Scientist: The target is a 3'-5' exoribonuclease Rv2179c-like domain-containing protein.

Target sequence: MKIFFDTEFTGLHKDTTLISIGIIAENGVSFYAELNDYDETQVDEWLQAHVLDNLVGEENLREEENQYYGDTEYIAQKLQEWLAQFNSVEVWSDCLSYDWVLFNHLFGDALSIPSNVYYIPFDICTLFKVKGVDPDISREEFAFLLGNGETMEGVKHNAMWDALVIKKCYERLEMM

Starting minibinder: MIADLPPAEQTLFFLRLVLLNLSAEAEAEFARLANGKMSEEEEREYYRSLPPEAQAIYDEFMQ

A model of the two together, with the target as the first chain:
């Protein structure tokens, strides 16, 4: 089973902390979570305006729809349960250096990820390059055949939406 | 029209739709819907093409 994921996190450095994670499998089942234990001391005006203000919020998340709110331990348990529905998992993301490390750290470290998850992740950035497409192209423009540099301003920096965009980019690249 | 909603309500709307696991055809229209690229007539046709659970979410947000 291919899964496509994205994260929001507190900074582009080694001490970053996970704010949210969004995942869509190739068969369309999904997982979304917002963490309550990210490092608030890393929050600045930009992070507040572009990430935190775009969060769904605990009152709007629905556990019956695999949407969770909680600390790292709780979210890791729910994610492990969700991943267990698949025989094997192949992970895809976009510019995944921080995303993949943060995925591993949900479970403690890279050696503690669920055993049905293949330990080698895949990056659509590399697939763009191999297919001869500029790896810096707007993901929404590519995913949805938008013209003129159009994007979805109202939904940017939501990890669930960005995971869908990654899946759409992958699907189009595979048909090339 | 969905594009006229406040950004926070649009985020909740699209999160709800993504989680319904809609058809590839329905998901392909999300960017056009969010960016106001559909005419009123196009958006009505899109709504009619959606399954009942997605129409219910639409109705909840558009009252």

Colleague: All structures and outcomes here are computed predictions, plausible but unmeasured.

Scientist: What does p.Leu15Met do in the binder's first helix?

Colleague: The starting design has no reliable placement, so Leu15's partners are unknown. Predicted binding is essentially unchanged. Swapping these hydrophobic side chains leaves the placement uncertain, and the start remains the working design.

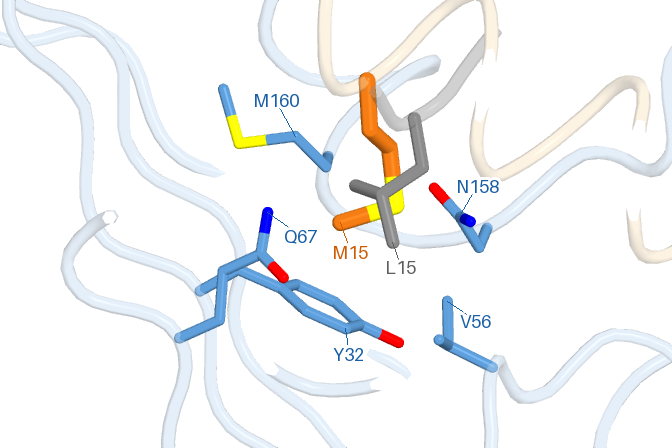
Binder p.Leu15Met, old side chain gray and new orange, with target Tyr32, Val56 and Met160 in blue. The close-ups each come from a single predicted structure, whose polar contacts are dashed; the description keeps to bonds found in a majority of the models.

Scientist: And p.Asn21Gln/p.Asn35Ser, in a loop and the second helix?

Colleague: Neither asparagine has assignable contacts. The pair is inferior by the score and is dropped. With placement still unresolved, contacts cannot explain why.

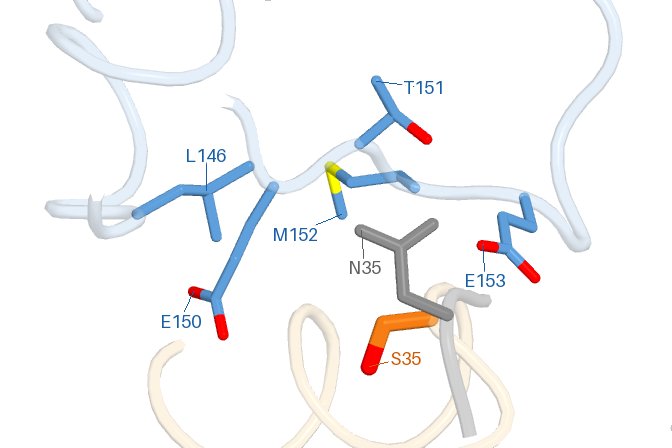
Binder p.Asn35Ser with target Leu146, Glu150 and Met152.

Scientist: What about p.Thr11Asn/p.Glu27Tyr, one mutation in each of those helices?

Colleague: The old contacts are again unknown. Together they are predicted to stabilize the complex, giving a new working design. Asn11 hydrogen-bonds to the target backbone at Asp53, Asn54 and Leu55, while Tyr27 lies against target Phe144, Trp161 and Leu164. An amide suits backbone groups and a ring suits a hydrophobic patch, so either could contribute.

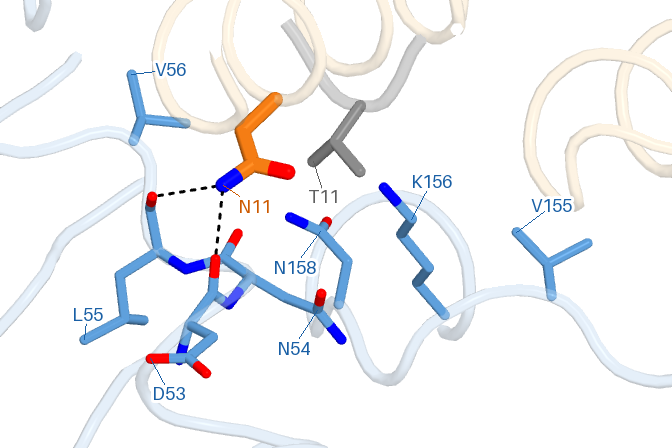
Binder p.Thr11Asn with target Asp53, Asn54 and Leu55.

Scientist: In the first helix, Leu19 touches target Met160. How does p.Leu19Arg fare?

Colleague: It is expected to enhance affinity and is kept. Arg19 forms a salt bridge with target Glu65, a likely reason. The binder also shifts: Phe14 reaches target Met160, and Asn11 gains target Asn158 while losing some backbone hydrogen bonds.

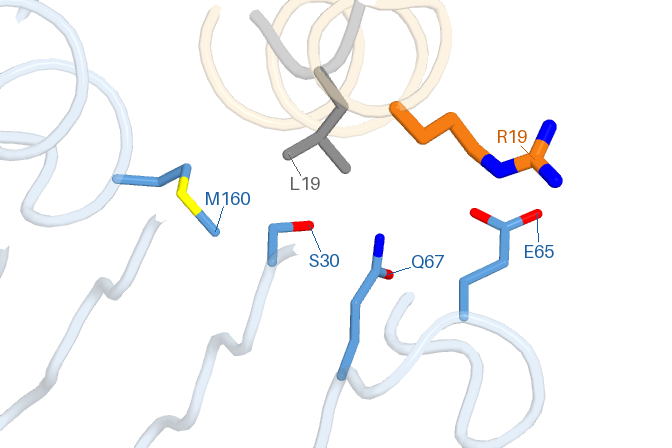
Binder p.Leu19Arg with target Glu65 and Met160.

Scientist: Phe14 contacts target Met160, Trp161 and Leu164, and Tyr27 contacts target Phe144 and Leu164. What follows from p.Phe14Arg/p.Tyr27Leu?

Colleague: A far poorer predicted binder, which is discarded. Leu27 keeps tyrosine's partners, but Arg14 retains only target Trp161, and packing is lost elsewhere. Charge on a hydrophobic patch may be costly, though this trial cannot separate the mutations.

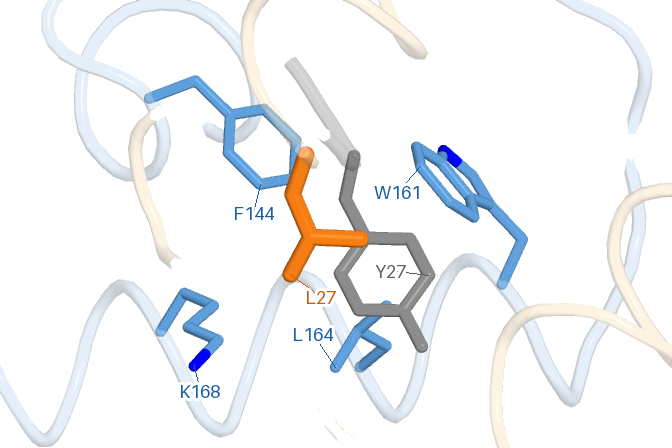
Binder p.Tyr27Leu with target Phe144, Trp161 and Leu164.

Scientist: Arg32, in the second helix, forms a salt bridge with target Glu150. What about p.Arg32Trp?

Colleague: Expected affinity is about the same, so arginine stays. Tryptophan only grazes target Leu146 and Met152, suggesting the lost bridge contributes little.

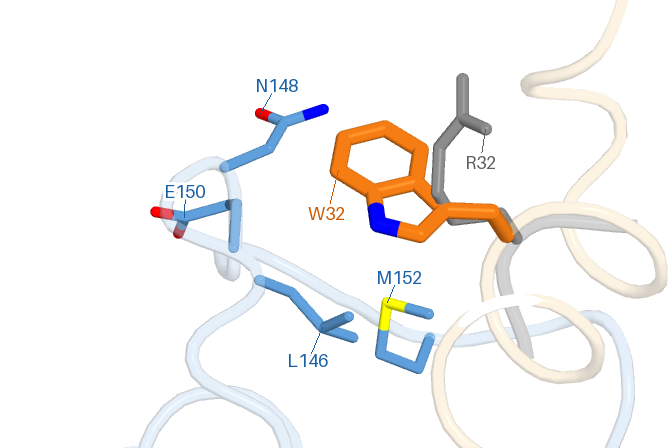
Binder p.Arg32Trp with target Leu146, Glu150 and Met152.

Scientist: And p.Pro7Gln, where the first helix meets target Lys156?

Colleague: The two are level by the score, and proline remains. Gln7 rests on target Asn54 instead, apparently an even trade.

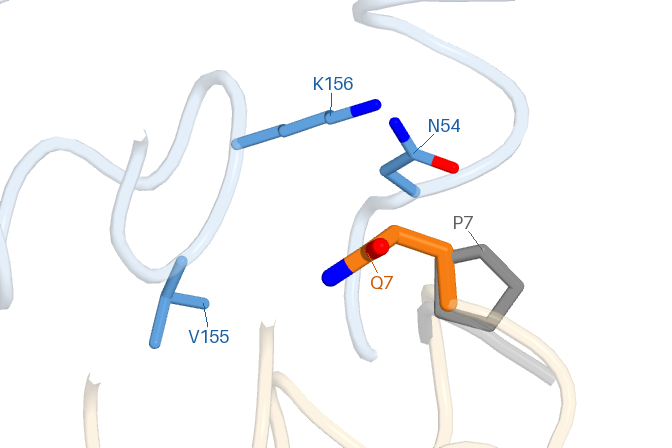
Binder p.Pro7Gln with target Asn54 and Lys156.

Scientist: What happens when p.Phe14Ala removes the ring beside target Met160, Trp161 and Leu164?

Colleague: Predicted binding hardly moves, and the working design stands. Ala14 touches target Val155, Val18 reaches target Leu164, and Asn11's backbone hydrogen-bonds to target Asn158. These adjustments may offset the lost contacts.

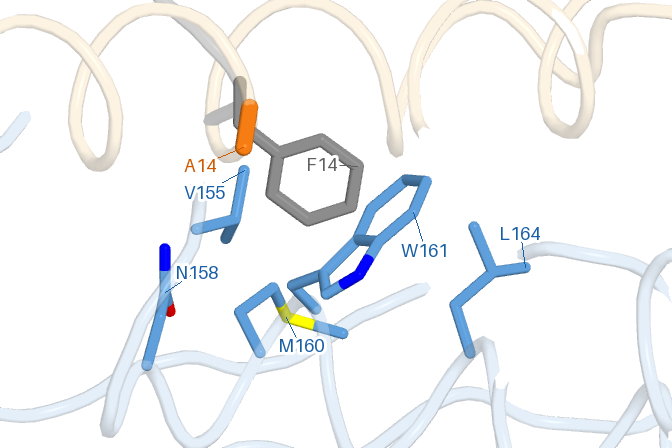
Binder p.Phe14Ala with target Val155, Met160, Trp161 and Leu164.

Scientist: Tyr27 sits against target Phe144 and Leu164. How does p.Tyr27Gln compare?

Colleague: It is a comparable predicted binder, so tyrosine stays. Gln27 keeps target Leu164 and hydrogen-bonds to target Lys168, perhaps making up for the ring's packing.

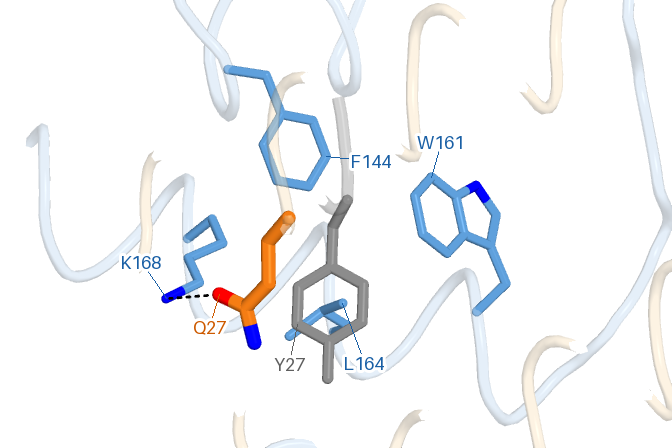
Binder p.Tyr27Gln with target Phe144, Leu164 and Lys168.

Scientist: Leu15 now nestles against target Tyr32, Val56 and Met160. What does p.Leu15Pro do?

Colleague: It is predicted to destabilize the complex greatly and is rejected. The binder has no dependable placement. Unlike leucine or methionine, proline lacks a backbone amide hydrogen and probably distorts the helix.

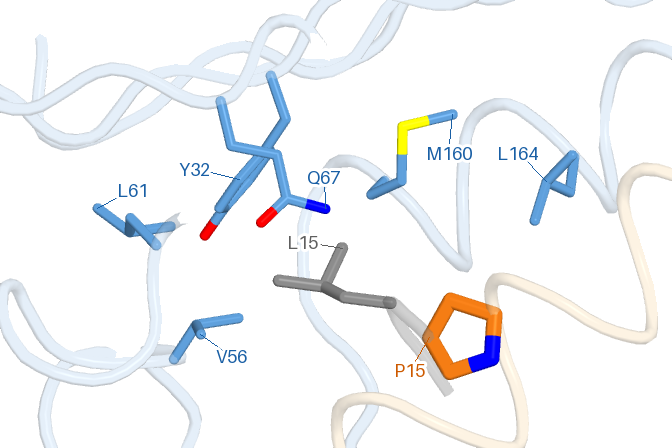
Binder p.Leu15Pro with target Tyr32, Val56 and Met160.

Scientist: Ala24, in the second helix, just brushes target Phe144 and Lys168. And p.Ala24Asp?

Colleague: That is predicted to boost binding and joins the working design. Asp24 forms a salt bridge with target Lys168, which seemingly outweighs repulsion from nearby target Glu171. Binder Asn35 also gains a hydrogen bond to target Glu140.

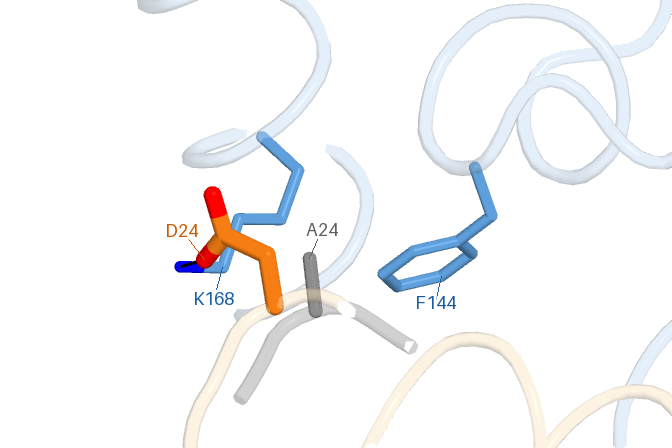
Binder p.Ala24Asp with target Phe144 and Lys168.

Scientist: What of p.Ala8Tyr, where the first helix touches target Asn54?

Colleague: It is expected to reduce affinity, so alanine stays. Tyrosine meets that same residue, adding bulk without new partners, but the contacts do not clearly explain the loss.

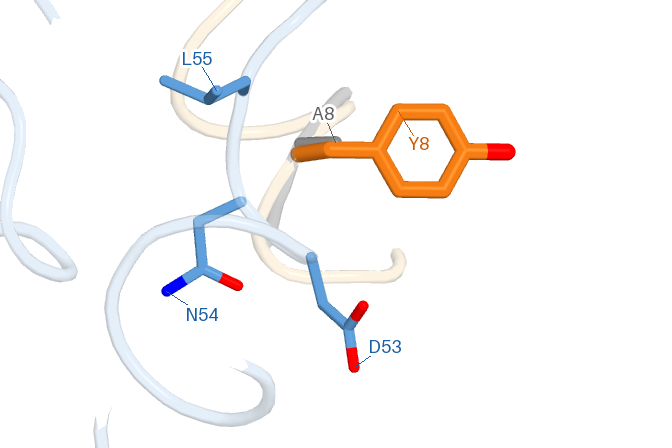
Binder p.Ala8Tyr with target Asp53, Asn54 and Leu55.

Scientist: Ala31, in the second helix, lies against target Phe144 and Trp161. How about p.Ala31Arg?

Colleague: It is far inferior by the score and is set aside. No trustworthy placement emerges. A long, charged side chain probably cannot fit where a methyl group meets aromatic rings.

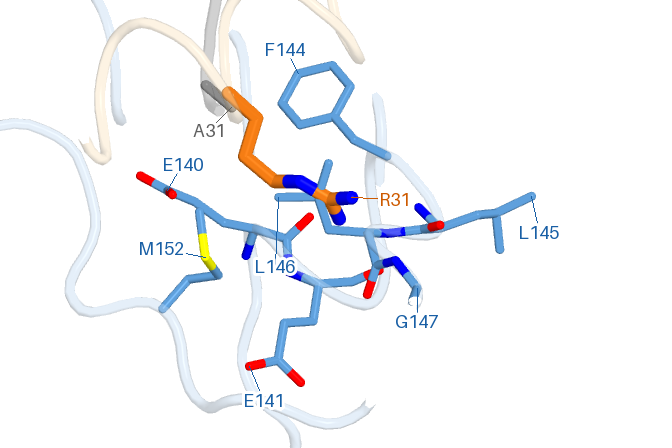
Binder p.Ala31Arg overlaid on the working design's pose, with target Glu140, Phe144 and Leu146.

Scientist: Further along that helix, Ala34 skims target Val155. What does p.Ala34Glu give?

Colleague: It is predicted to diminish binding sharply, so alanine remains. Glu34 reaches target His157, but Asn11 and Arg16 lose hydrogen bonds to the target backbone at Lys156 and Asn60, respectively. Accommodating glutamate may displace the first helix.

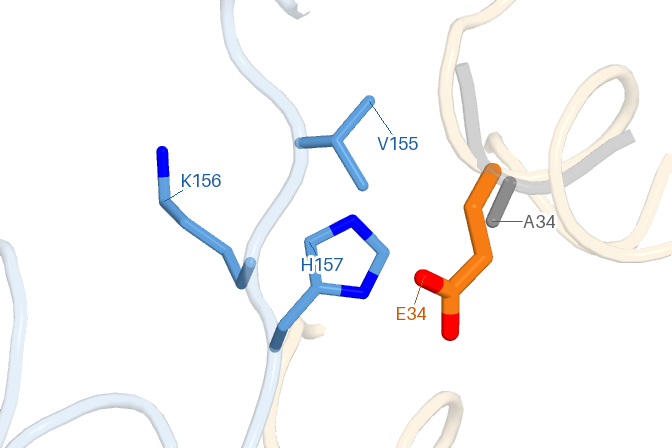
Binder p.Ala34Glu with target Val155, Lys156 and His157.

Scientist: Arg32 now leans on target Leu146. What about p.Arg32Leu?

Colleague: Predicted stability is much the same, and arginine stays. Leucine keeps that contact, suggesting charge matters little here.

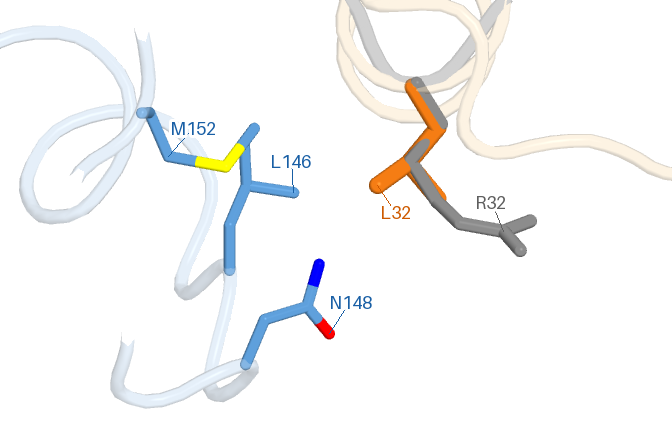
Binder p.Arg32Leu with target Leu146, Asn148 and Met152.

Scientist: And p.Phe30Val, where the second helix contacts target Val155 and Trp161?

Colleague: That makes a poorer predicted binder and is dropped. Valine keeps only target Trp161, while binder Phe14 and Ala31 also lose contacts. The larger ring likely supports the surrounding hydrophobic packing.

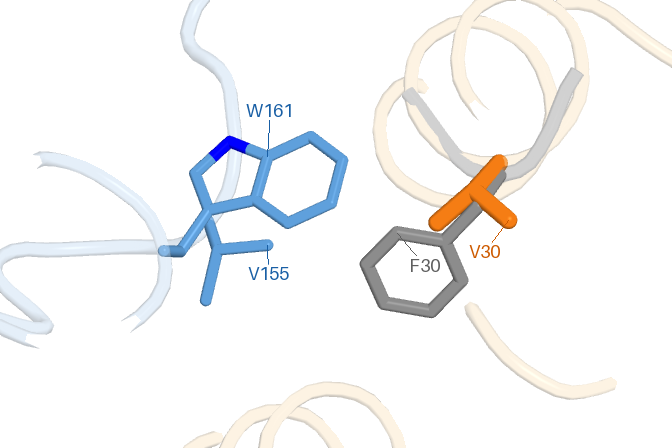
Binder p.Phe30Val with target Val155 and Trp161.

Scientist: Loop residue Asn21 rests against target Gly28. How does p.Asn21Gln fare alone?

Colleague: It is expected to reduce affinity severely, so asparagine stays. The binder's placement becomes uncertain. Glutamine keeps the amide but adds a methylene, perhaps too much length for this close approach.

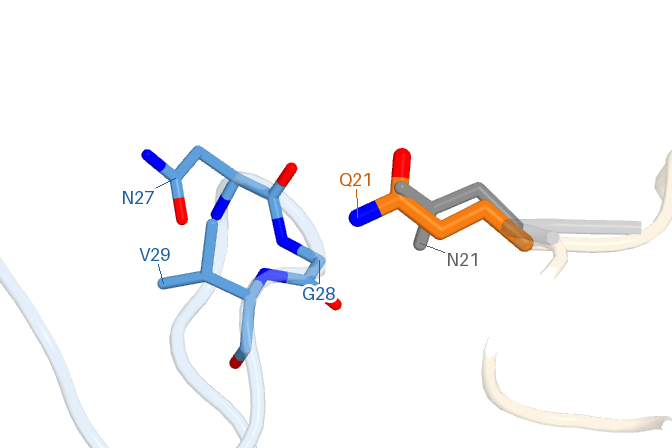
Binder p.Asn21Gln overlaid on the working design's pose, with target Asn27, Gly28 and Val29.

Scientist: Asn35 hydrogen-bonds to the target's Glu140 and Gly154 backbone and touches its Met152. What does p.Asn35His do?

Colleague: It is predicted to destabilize the complex strongly and is rejected. No reliable arrangement remains. The bulkier ring probably cannot reproduce the amide's hydrogen-bond geometry.

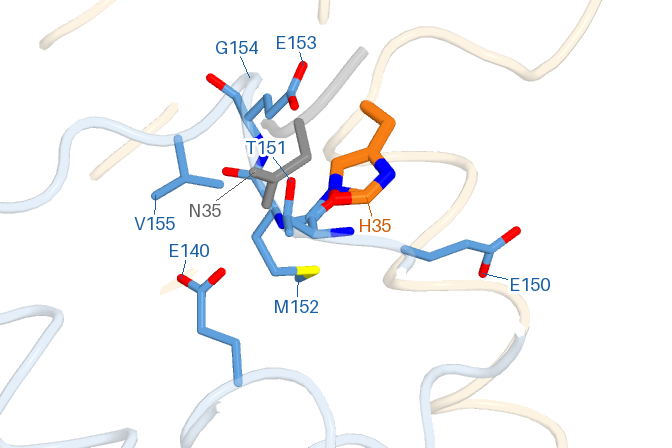
Binder p.Asn35His with target Glu140, Met152 and Gly154.

Scientist: Which design is best overall?

Colleague: The one carrying p.Thr11Asn/p.Leu19Arg/p.Ala24Asp/p.Glu27Tyr. It is a far better predicted binder than the start, with a confidently modelled interface.

Its sequence: MIADLPPAEQNLFFLRLVRLNLSDEAYAEFARLANGKMSEEEEREYYRSLPPEAQAIYDEFMQ

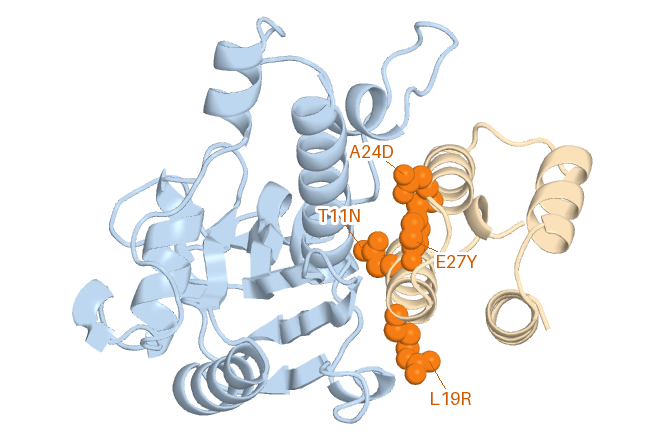
The final complex, target pale blue and binder pale orange, with side chains that differ from the start as orange spheres.

Scientist: What does this target want from a binder?

Colleague: The predictions favor hydrophobic packing bordered by matched polar groups. On the binder, that means leucine at 15 against target Tyr32, Val56 and Met160, a large ring at 30 against target Val155 and Trp161, and a small side chain at 31. Around these, they favor a positive residue at 19 for target Glu65, a negative one at 24 for target Lys168, and compact asparagines at 21 and 35. Asn11 and Tyr27 are favored as a pair, although glutamine serves about equally at 27. Binder positions 7 and 32 tolerate the replacements tried, and 14 tolerates alanine.

The predictions argue against proline at 15, tyrosine at 8, valine at 30, larger charged residues at 31 or 34, bigger side chains at 21 or 35, and arginine at 14 combined with leucine at 27.